Mutations in a minibinder designed against a HutD-family protein

The target is a HutD-family protein from Alphaproteobacteria.

Target sequence: MGHIEVLRAADRVAMPWKNGGGITHEIAIFPADAGMDDFLWRLSMAEVAAPGPFSAFSGIDRILAVLDGTLHLSGDTIGDIFITPQSTPCAFPGDAAVIGQPIGGPVLDLNAMVRTGAYRAEMRHLAPSDHRVGAPSAAFVALGPVRCEADGIVETLDRLDCLLLEDVMTISFTGTANALLVRFLPA

Starting binder sequence: ELTFKLNDDGELLVYDEDGNLIKSLARHPSSRADRRLGSPAFRRWEERQVRQLTRIHREGAQAPH

Predicted starting complex, target first:
Amino acid sequence: MGHIEVLRAADRVAMPWKNGGGITHEIAIFPADAGMDDFLWRLSMAEVAAPGPFSAFSGIDRILAVLDGTLHLSGDTIGDIFITPQSTPCAFPGDAAVIGQPIGGPVLDLNAMVRTGAYRAEMRHLAPSDHRVGAPSAAFVALGPVRCEADGIVETLDRLDCLLLEDVMTISFTGTANALLVRFLPA
Amino acid sequence: ELTFKLNDDGELLVYDEDGNLIKSLARHPSSRADRRLGSPAFRRWEERQVRQLTRIHREGAQAPH
């Protein structure tokens, strides 16, 4: 028997950066009582308003998708890449030195982090249809208004609302918008 | 250490160590999940807010991107 938790964008706590260059909203963290030093996986959204370095996280692997805008990422490990909402999510080591620069306006991104050796993360775009969840822990992130069904439960989500899926086998959704599915797989 | 109080309207009130109200949260009105005060769904939402805010307050602005 699976478990589904609706995580509304409006319920998130904004965490402004010290340097004023952006805001982070944590979507979910595992274990639930973990902090930045001992989480096994974490999902967040960030508004990047100014150029600057990303924080380095030792022992962490990251995947980043852009939800709005264009983000330039640069660094010795990552090279020079531009990520848009149409780009494949970008994976990179958490301890890589990375500079992020919003191009032509602020950027909204979705960031999944996992403890290296404990979890792997995958992130993929979904069109409205029936999909396998494919992981014991996953998050379904709406990119616009959608109607979802999983385990006989129906939910309507607005843009950036999420479903946290635990031991759920399939998810179906309808509407005019796509979604992102984030999988957290034990390594 | 933060203090939390749930009022009769389903708003979660958050107070700092000096007793100042620093935040007020309510579930999104469009939620289809059971919104009744005291329901399992409401309690899960409430517990999540309490855990997130407590951790962020303890850690301060240490959670950059």

All structures and outcomes here are computed predictions, with no laboratory measurement behind them.

The first mutant carries A63E in the binder's C-terminal loop. The starting design cannot be placed reliably on the target, so A63 has no assignable contacts. Should A63E be made, recognition of the target is predicted to improve. E63 lies against target K18 and forms a salt bridge with it, a charge pairing that probably helps locate the tail. This mutant becomes the best design so far.

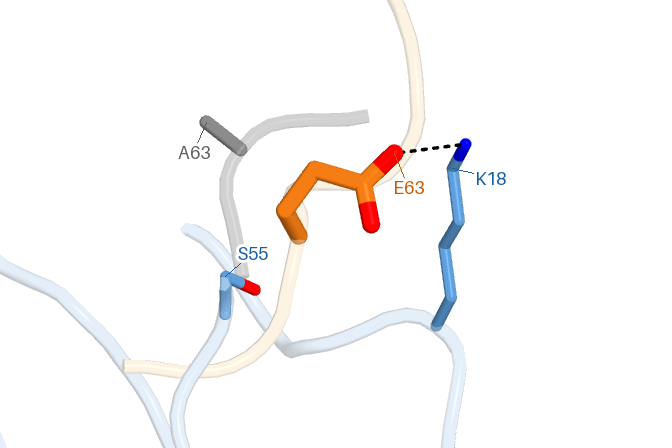
A63E near target K18 and S55, with the old binder laid onto the new pose and the old side chain in gray, the new one in orange and target residues in blue. Dashes in these pictures mark polar contacts in a single prediction; the discussion ignores those that don't recur across predictions.

The next mutant combines S30N, R55L and E63M. Binder S30, in a loop, hydrogen-bonds to target R8; helical R55 pairs with target E26 and bonds to the backbone of target A34; E63 pairs with target K18. The predicted effect is unfavorable, and no reliable binding mode remains. Removing salt bridges is a plausible cause, although the mutations cannot be judged separately. None is kept.

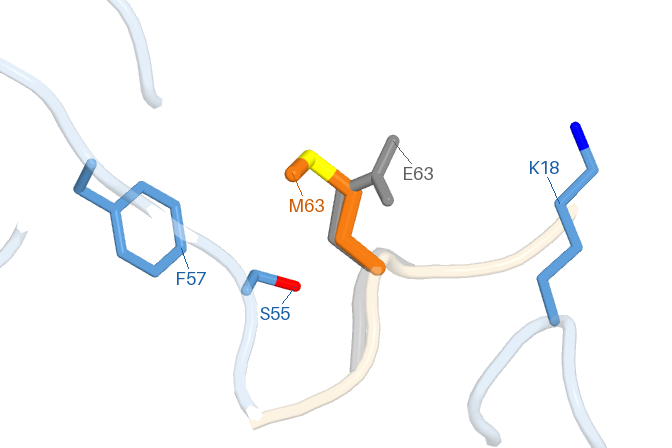
E63M with target K18, S55 and F57.

K23R changes a residue in the binder's third strand that grazes target V13. For predicted binding, it is inconsequential. Arginine keeps the positive charge and only brushes target V13 and A14, while elsewhere binder Q62 loses a backbone hydrogen bond to target P16. K23 stays.

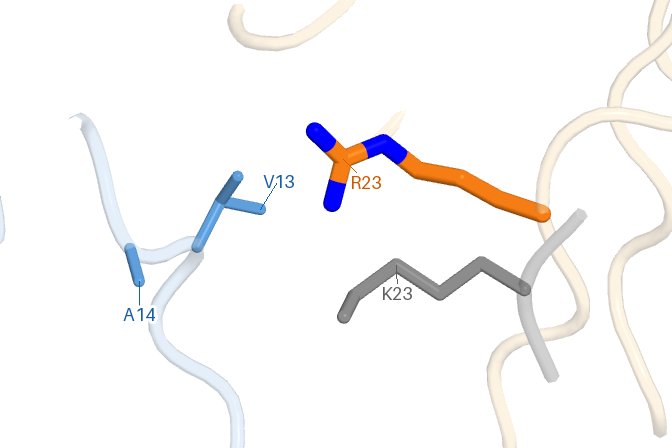
K23R with target V13 and A14.

R55H alone replaces the helical arginine that engages target E26 and A34. Once it is made, the modelled interaction is severely undermined, and the binder's placement becomes uncertain. Histidine is shorter and mostly neutral, so the site probably needs arginine's reach and charge. R55 is retained.

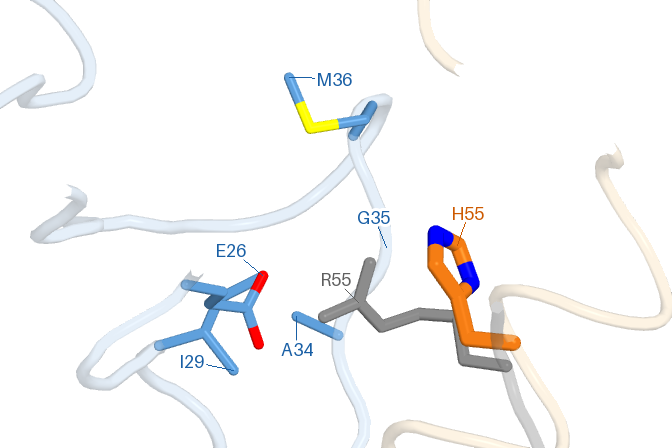
R55H with target E26, I29, A34, G35 and M36.

R51A and E63D alter a helical residue resting on target A32 and D33 and the tail's partner for target K18. Should both be made, recognition is expected to continue essentially unaltered. A51 still meets target D33 and D63 keeps the salt bridge, suggesting that charge matters more than length at position 63. Neither is carried forward.

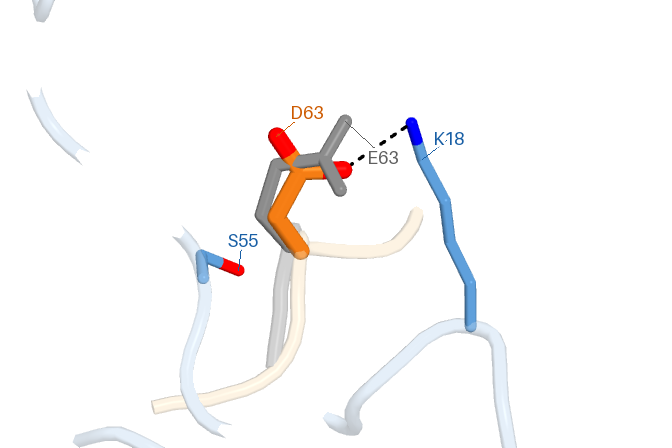
E63D with target K18 and S55.

S30K, Q49D, P64H and H65Y come together. Binder S30 bonds to target R8, and helical Q49 grazes target D11. In the tail, P64 rests on target W17 and N19, while H65 sits among target W17, A46, F54, L64, D109 and N111, hydrogen-bonding to target S55, R62 and D109. The computed effect is strongly unfavorable, leaving no dependable pose. Tyrosine may crowd the terminal site, or aspartate may repel target D11, but no cause is isolated. The set is discarded.

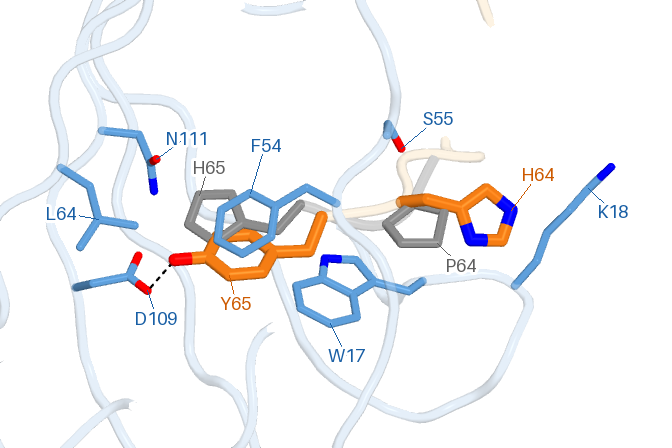
H65Y and P64H with target W17, K18, F54, S55, L64, D109 and N111.

Another mutant joins K23Y, S30N and R48Q. Binder K23 skims target V13, S30 bonds to target R8, and helical R48 forms a salt bridge with target E5 while leaning on target L7. For predicted binding, the combination is very harmful, and new contacts cannot be assigned. Neutral glutamine cannot preserve the salt bridge, which may contribute, though S30N also appears in an earlier unfavorable set. All three are dropped.

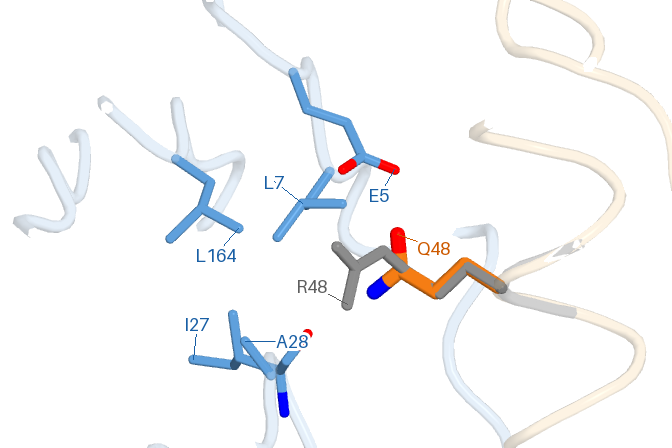
R48Q with target E5, L7, I27, A28 and L164, the mutant laid onto the earlier design's pose.

Q49K and H65N change the helical residue at the edge of target D11 and the terminal histidine lodged by target W17 and F54. Once they are made, the modelled interaction is strengthened. K49 lies against target D11 and hydrogen-bonds to its backbone, bringing a positive charge near an acidic residue. N65 touches less of the target than histidine does but still meets target W17 and F54 and bonds to target S55, R62 and D109. The gain may come from the closer engagement of target D11 or from a compact polar terminus. Both mutations enter the best design so far.

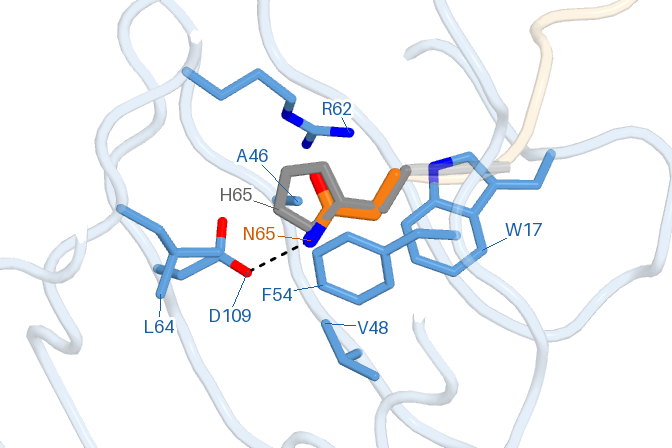
H65N with target W17, A46, V48, F54, R62, L64 and D109.

R48F and P64K replace the arginine contacting target E5 and L7 and the proline on target W17 and N19. Should both be made, recognition is predicted to deteriorate sharply. The binder shifts: F48 meets target A32 instead, and binder H28 and R44 lose contacts with target A10, D11 and H3. K64 keeps the proline's partners and the tail gains others, so the lost salt bridge to target E5 is the likelier, though unproven, cause. Neither is kept.

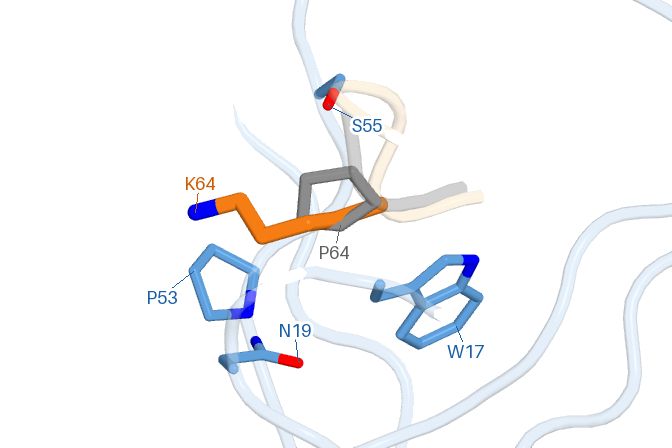
P64K with target W17, N19, P53 and S55.

R27H, Q52L and A61P affect a loop residue grazing target D11, a helical residue on target V13 and a tail residue on target K18, respectively. The predicted effect is favorable. H27 and P61 keep the same partners, while L52 covers target M15 as well as V13. Leucine plausibly suits this nonpolar patch, and proline may stiffen the tail, but their shares are unknown. All three are carried forward.

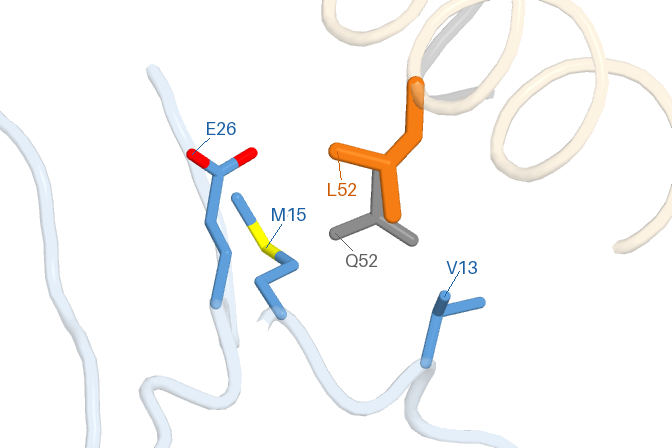
Q52L with target V13, M15 and E26.

R51V is paired with Q62R. Binder R51 rests on target A32, while Q62, in the tail, contacts target M15, W17 and T24 and shares a backbone hydrogen bond with target K18. For computed binding, the pair is very harmful. V51 only skims target A32 and D33. Binder R62 loses target W17 and T24 and comes close to the like charge of target R42. Repulsion and lost packing are likely reasons, although valine, a poor helix former, may contribute. The pair is discarded.

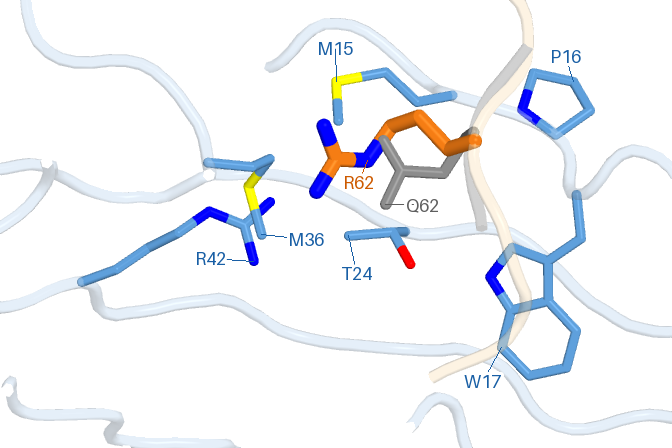
Q62R with target M15, P16, W17, T24, M36 and R42.

The next mutant carries E11I, E46L, I56L and Q62P. Binder E11, in the second strand, and helical E46 have no persistent target contact; helical I56 touches target M15, and Q62 lies on target M15, W17 and T24. Once these mutations are made, the predicted interaction is strengthened. I11 and L46 remain unengaged, and L56 still meets target M15. P62 fits against target M15, P16 and W17 and keeps the backbone bond to target K18. Its ring may hold the tail in a suitable shape, though its effect is not isolated here. All four join the best design so far.

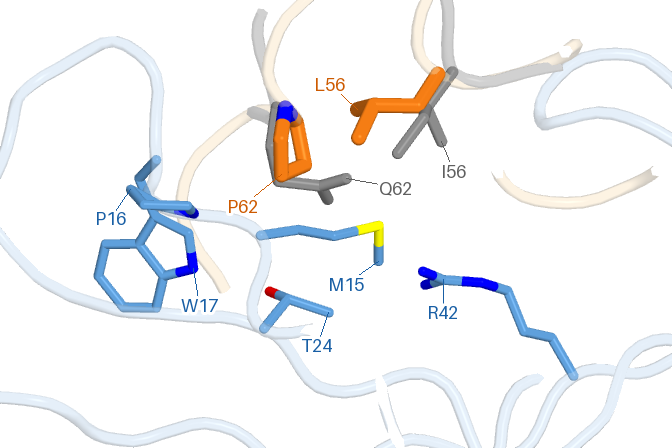
Q62P and I56L with target M15, P16, W17, T24 and R42.

K23R is tried in this new background, where binder K23 rests against target V13. Should it be made, recognition is expected to stay much the same. Arginine makes only glancing contact with target V13 and A14, apparently adding nothing useful, and is not adopted.

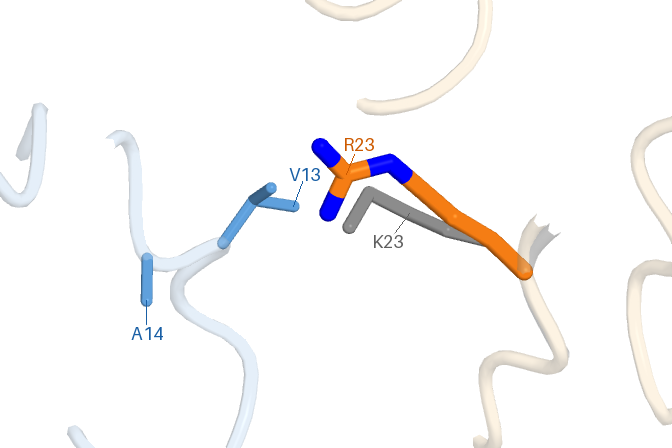
K23R beside target V13 and A14.

G10S, K23R and G38S combine that change near target V13 with replacements of two binder glycines, in a strand and a loop, that lack lasting target contacts. The prediction is essentially no effect. Neither serine engages the target, and R23 again brushes target V13 and A14. The best design so far stands.

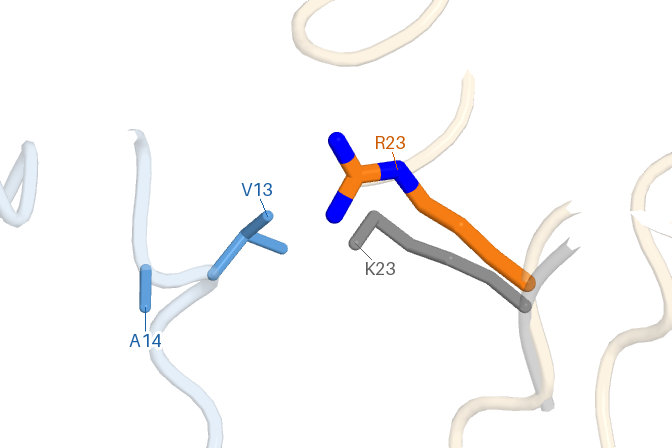
K23R in the triple mutant, with target V13 and A14.

R44Q and W45K alter neighbors on the binder's helix. R44 lies on target H3 and forms a salt bridge with target E5, and W45 rests on target D11. For predicted binding, the pair is harmful. Q44 hydrogen-bonds to target H3 but lacks the bridge, and K45 only grazes target E5, V6 and D11. Binder H28 and K49 also lose contacts with target D11, though binder S31 gains one. Lost charge pairing and lost aromatic bulk may both matter. Neither mutation is kept.

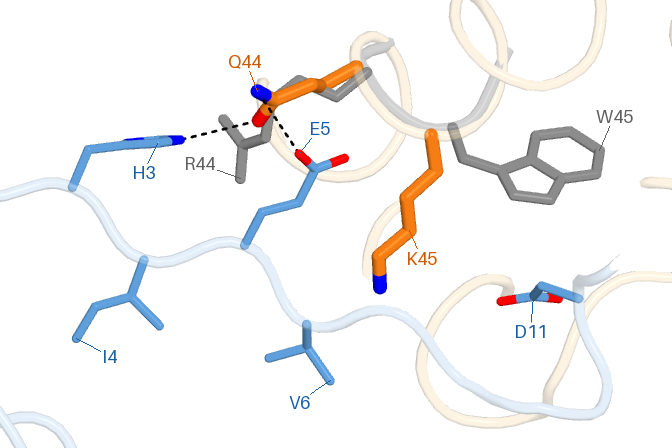
R44Q and W45K with target H3, I4, E5, V6 and D11.

L6V, A26E and W45F change a first-strand residue without stable target contact, a loop residue skimming target D11 and the tryptophan lying against that aspartate. Once they are made, the modelled interaction is preserved at about the same level. F45 still rests on target D11, suggesting that a smaller aromatic ring suffices, while binder V6 and E26 remain peripheral. The set is not carried forward.

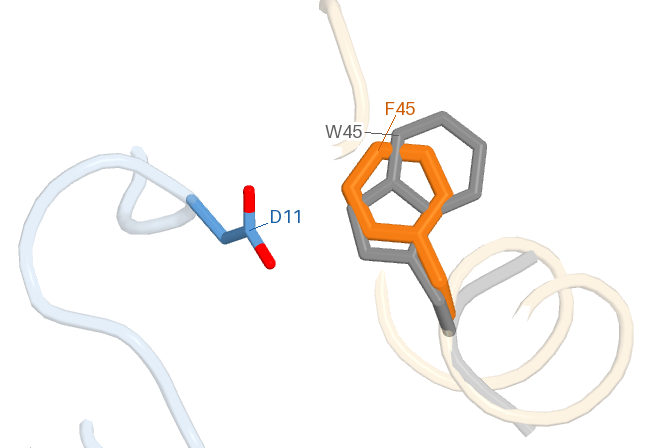
W45F with target D11.

P62L replaces the tail proline that sits on target M15, P16 and W17. Should it be made, recognition is predicted to deteriorate. Leucine retains target M15 and the backbone bond to target K18 but trades target P16 and W17 for T24. Both glutamine and proline reach target W17 from this position, whereas arginine and leucine do not, so that contact may matter alongside proline's rigidity. P62 stays.

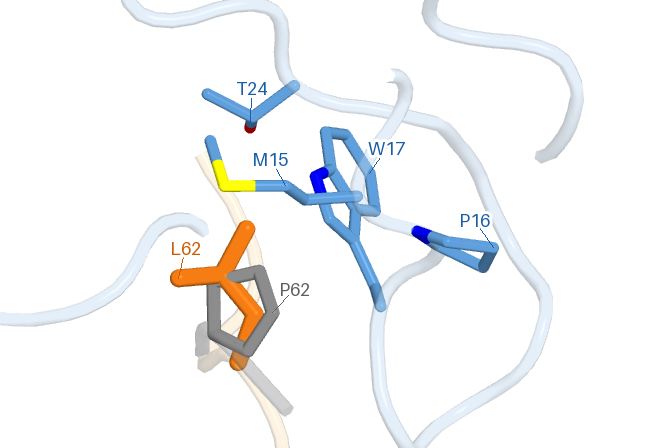
P62L with target M15, P16, W17 and T24.

R32P changes a binder loop residue with no sustained target contact. The computed effect is negligible. Proline makes no lasting contact either, and the loop apparently tolerates it. It is not adopted.

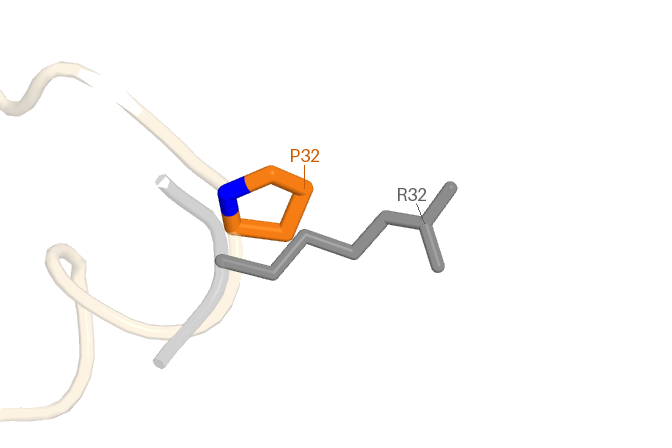
R32P, with no target residue close enough to be drawn.

The best design overall carries E11I, R27H, E46L, Q49K, Q52L, I56L, A61P, Q62P, A63E and H65N. It is predicted to bind far better than the starting design, with a confidently modelled interface.

Final binder sequence: ELTFKLNDDGILLVYDEDGNLIKSLAHHPSSRADRRLGSPAFRRWLERKVRLLTRLHREGPPEPN

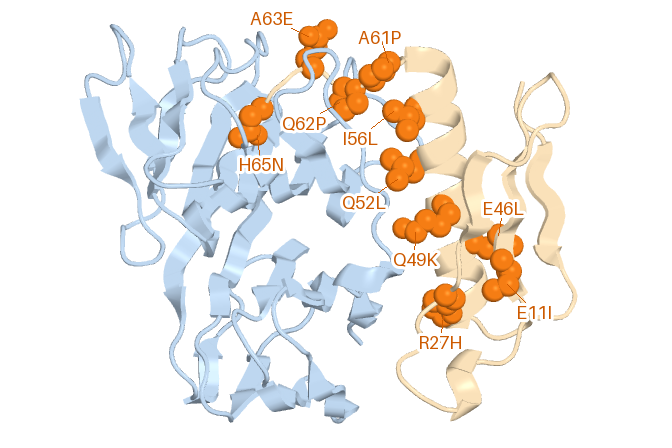
The whole final complex, with the target in pale blue, the binder in pale orange and side chains that differ from the start as orange spheres.

The predictions favor a proline-rich binder tail running along target M15 to N19. Proline is preferred at binder position 62, against target W17, and either acidic residue serves at 63, opposite target K18. Prolines at 61 and 64 and a compact hydrogen-bonding residue at 65, near target F54, S55 and D109, complete the tail, although these are tested only in combinations.

Along the binder's helix, the predictions favor positive side chains facing the target's acids: most clearly arginine at 55 for target E26, and, on evidence from combined mutations, arginines at 44 and 48 for target E5 and lysine at 49 for target D11. An aromatic ring suits position 45, and leucines at 52 and 56 cover the patch formed by target V13 and M15. Binder H28 and S30 add hydrogen bonds to target D11 and R8, while the changes tried at 32 and to arginine at 23 make little difference. The predictions argue against removing the helix's salt bridges, placing a positive charge at binder position 62 near target R42, or giving up the tail's packing on target W17.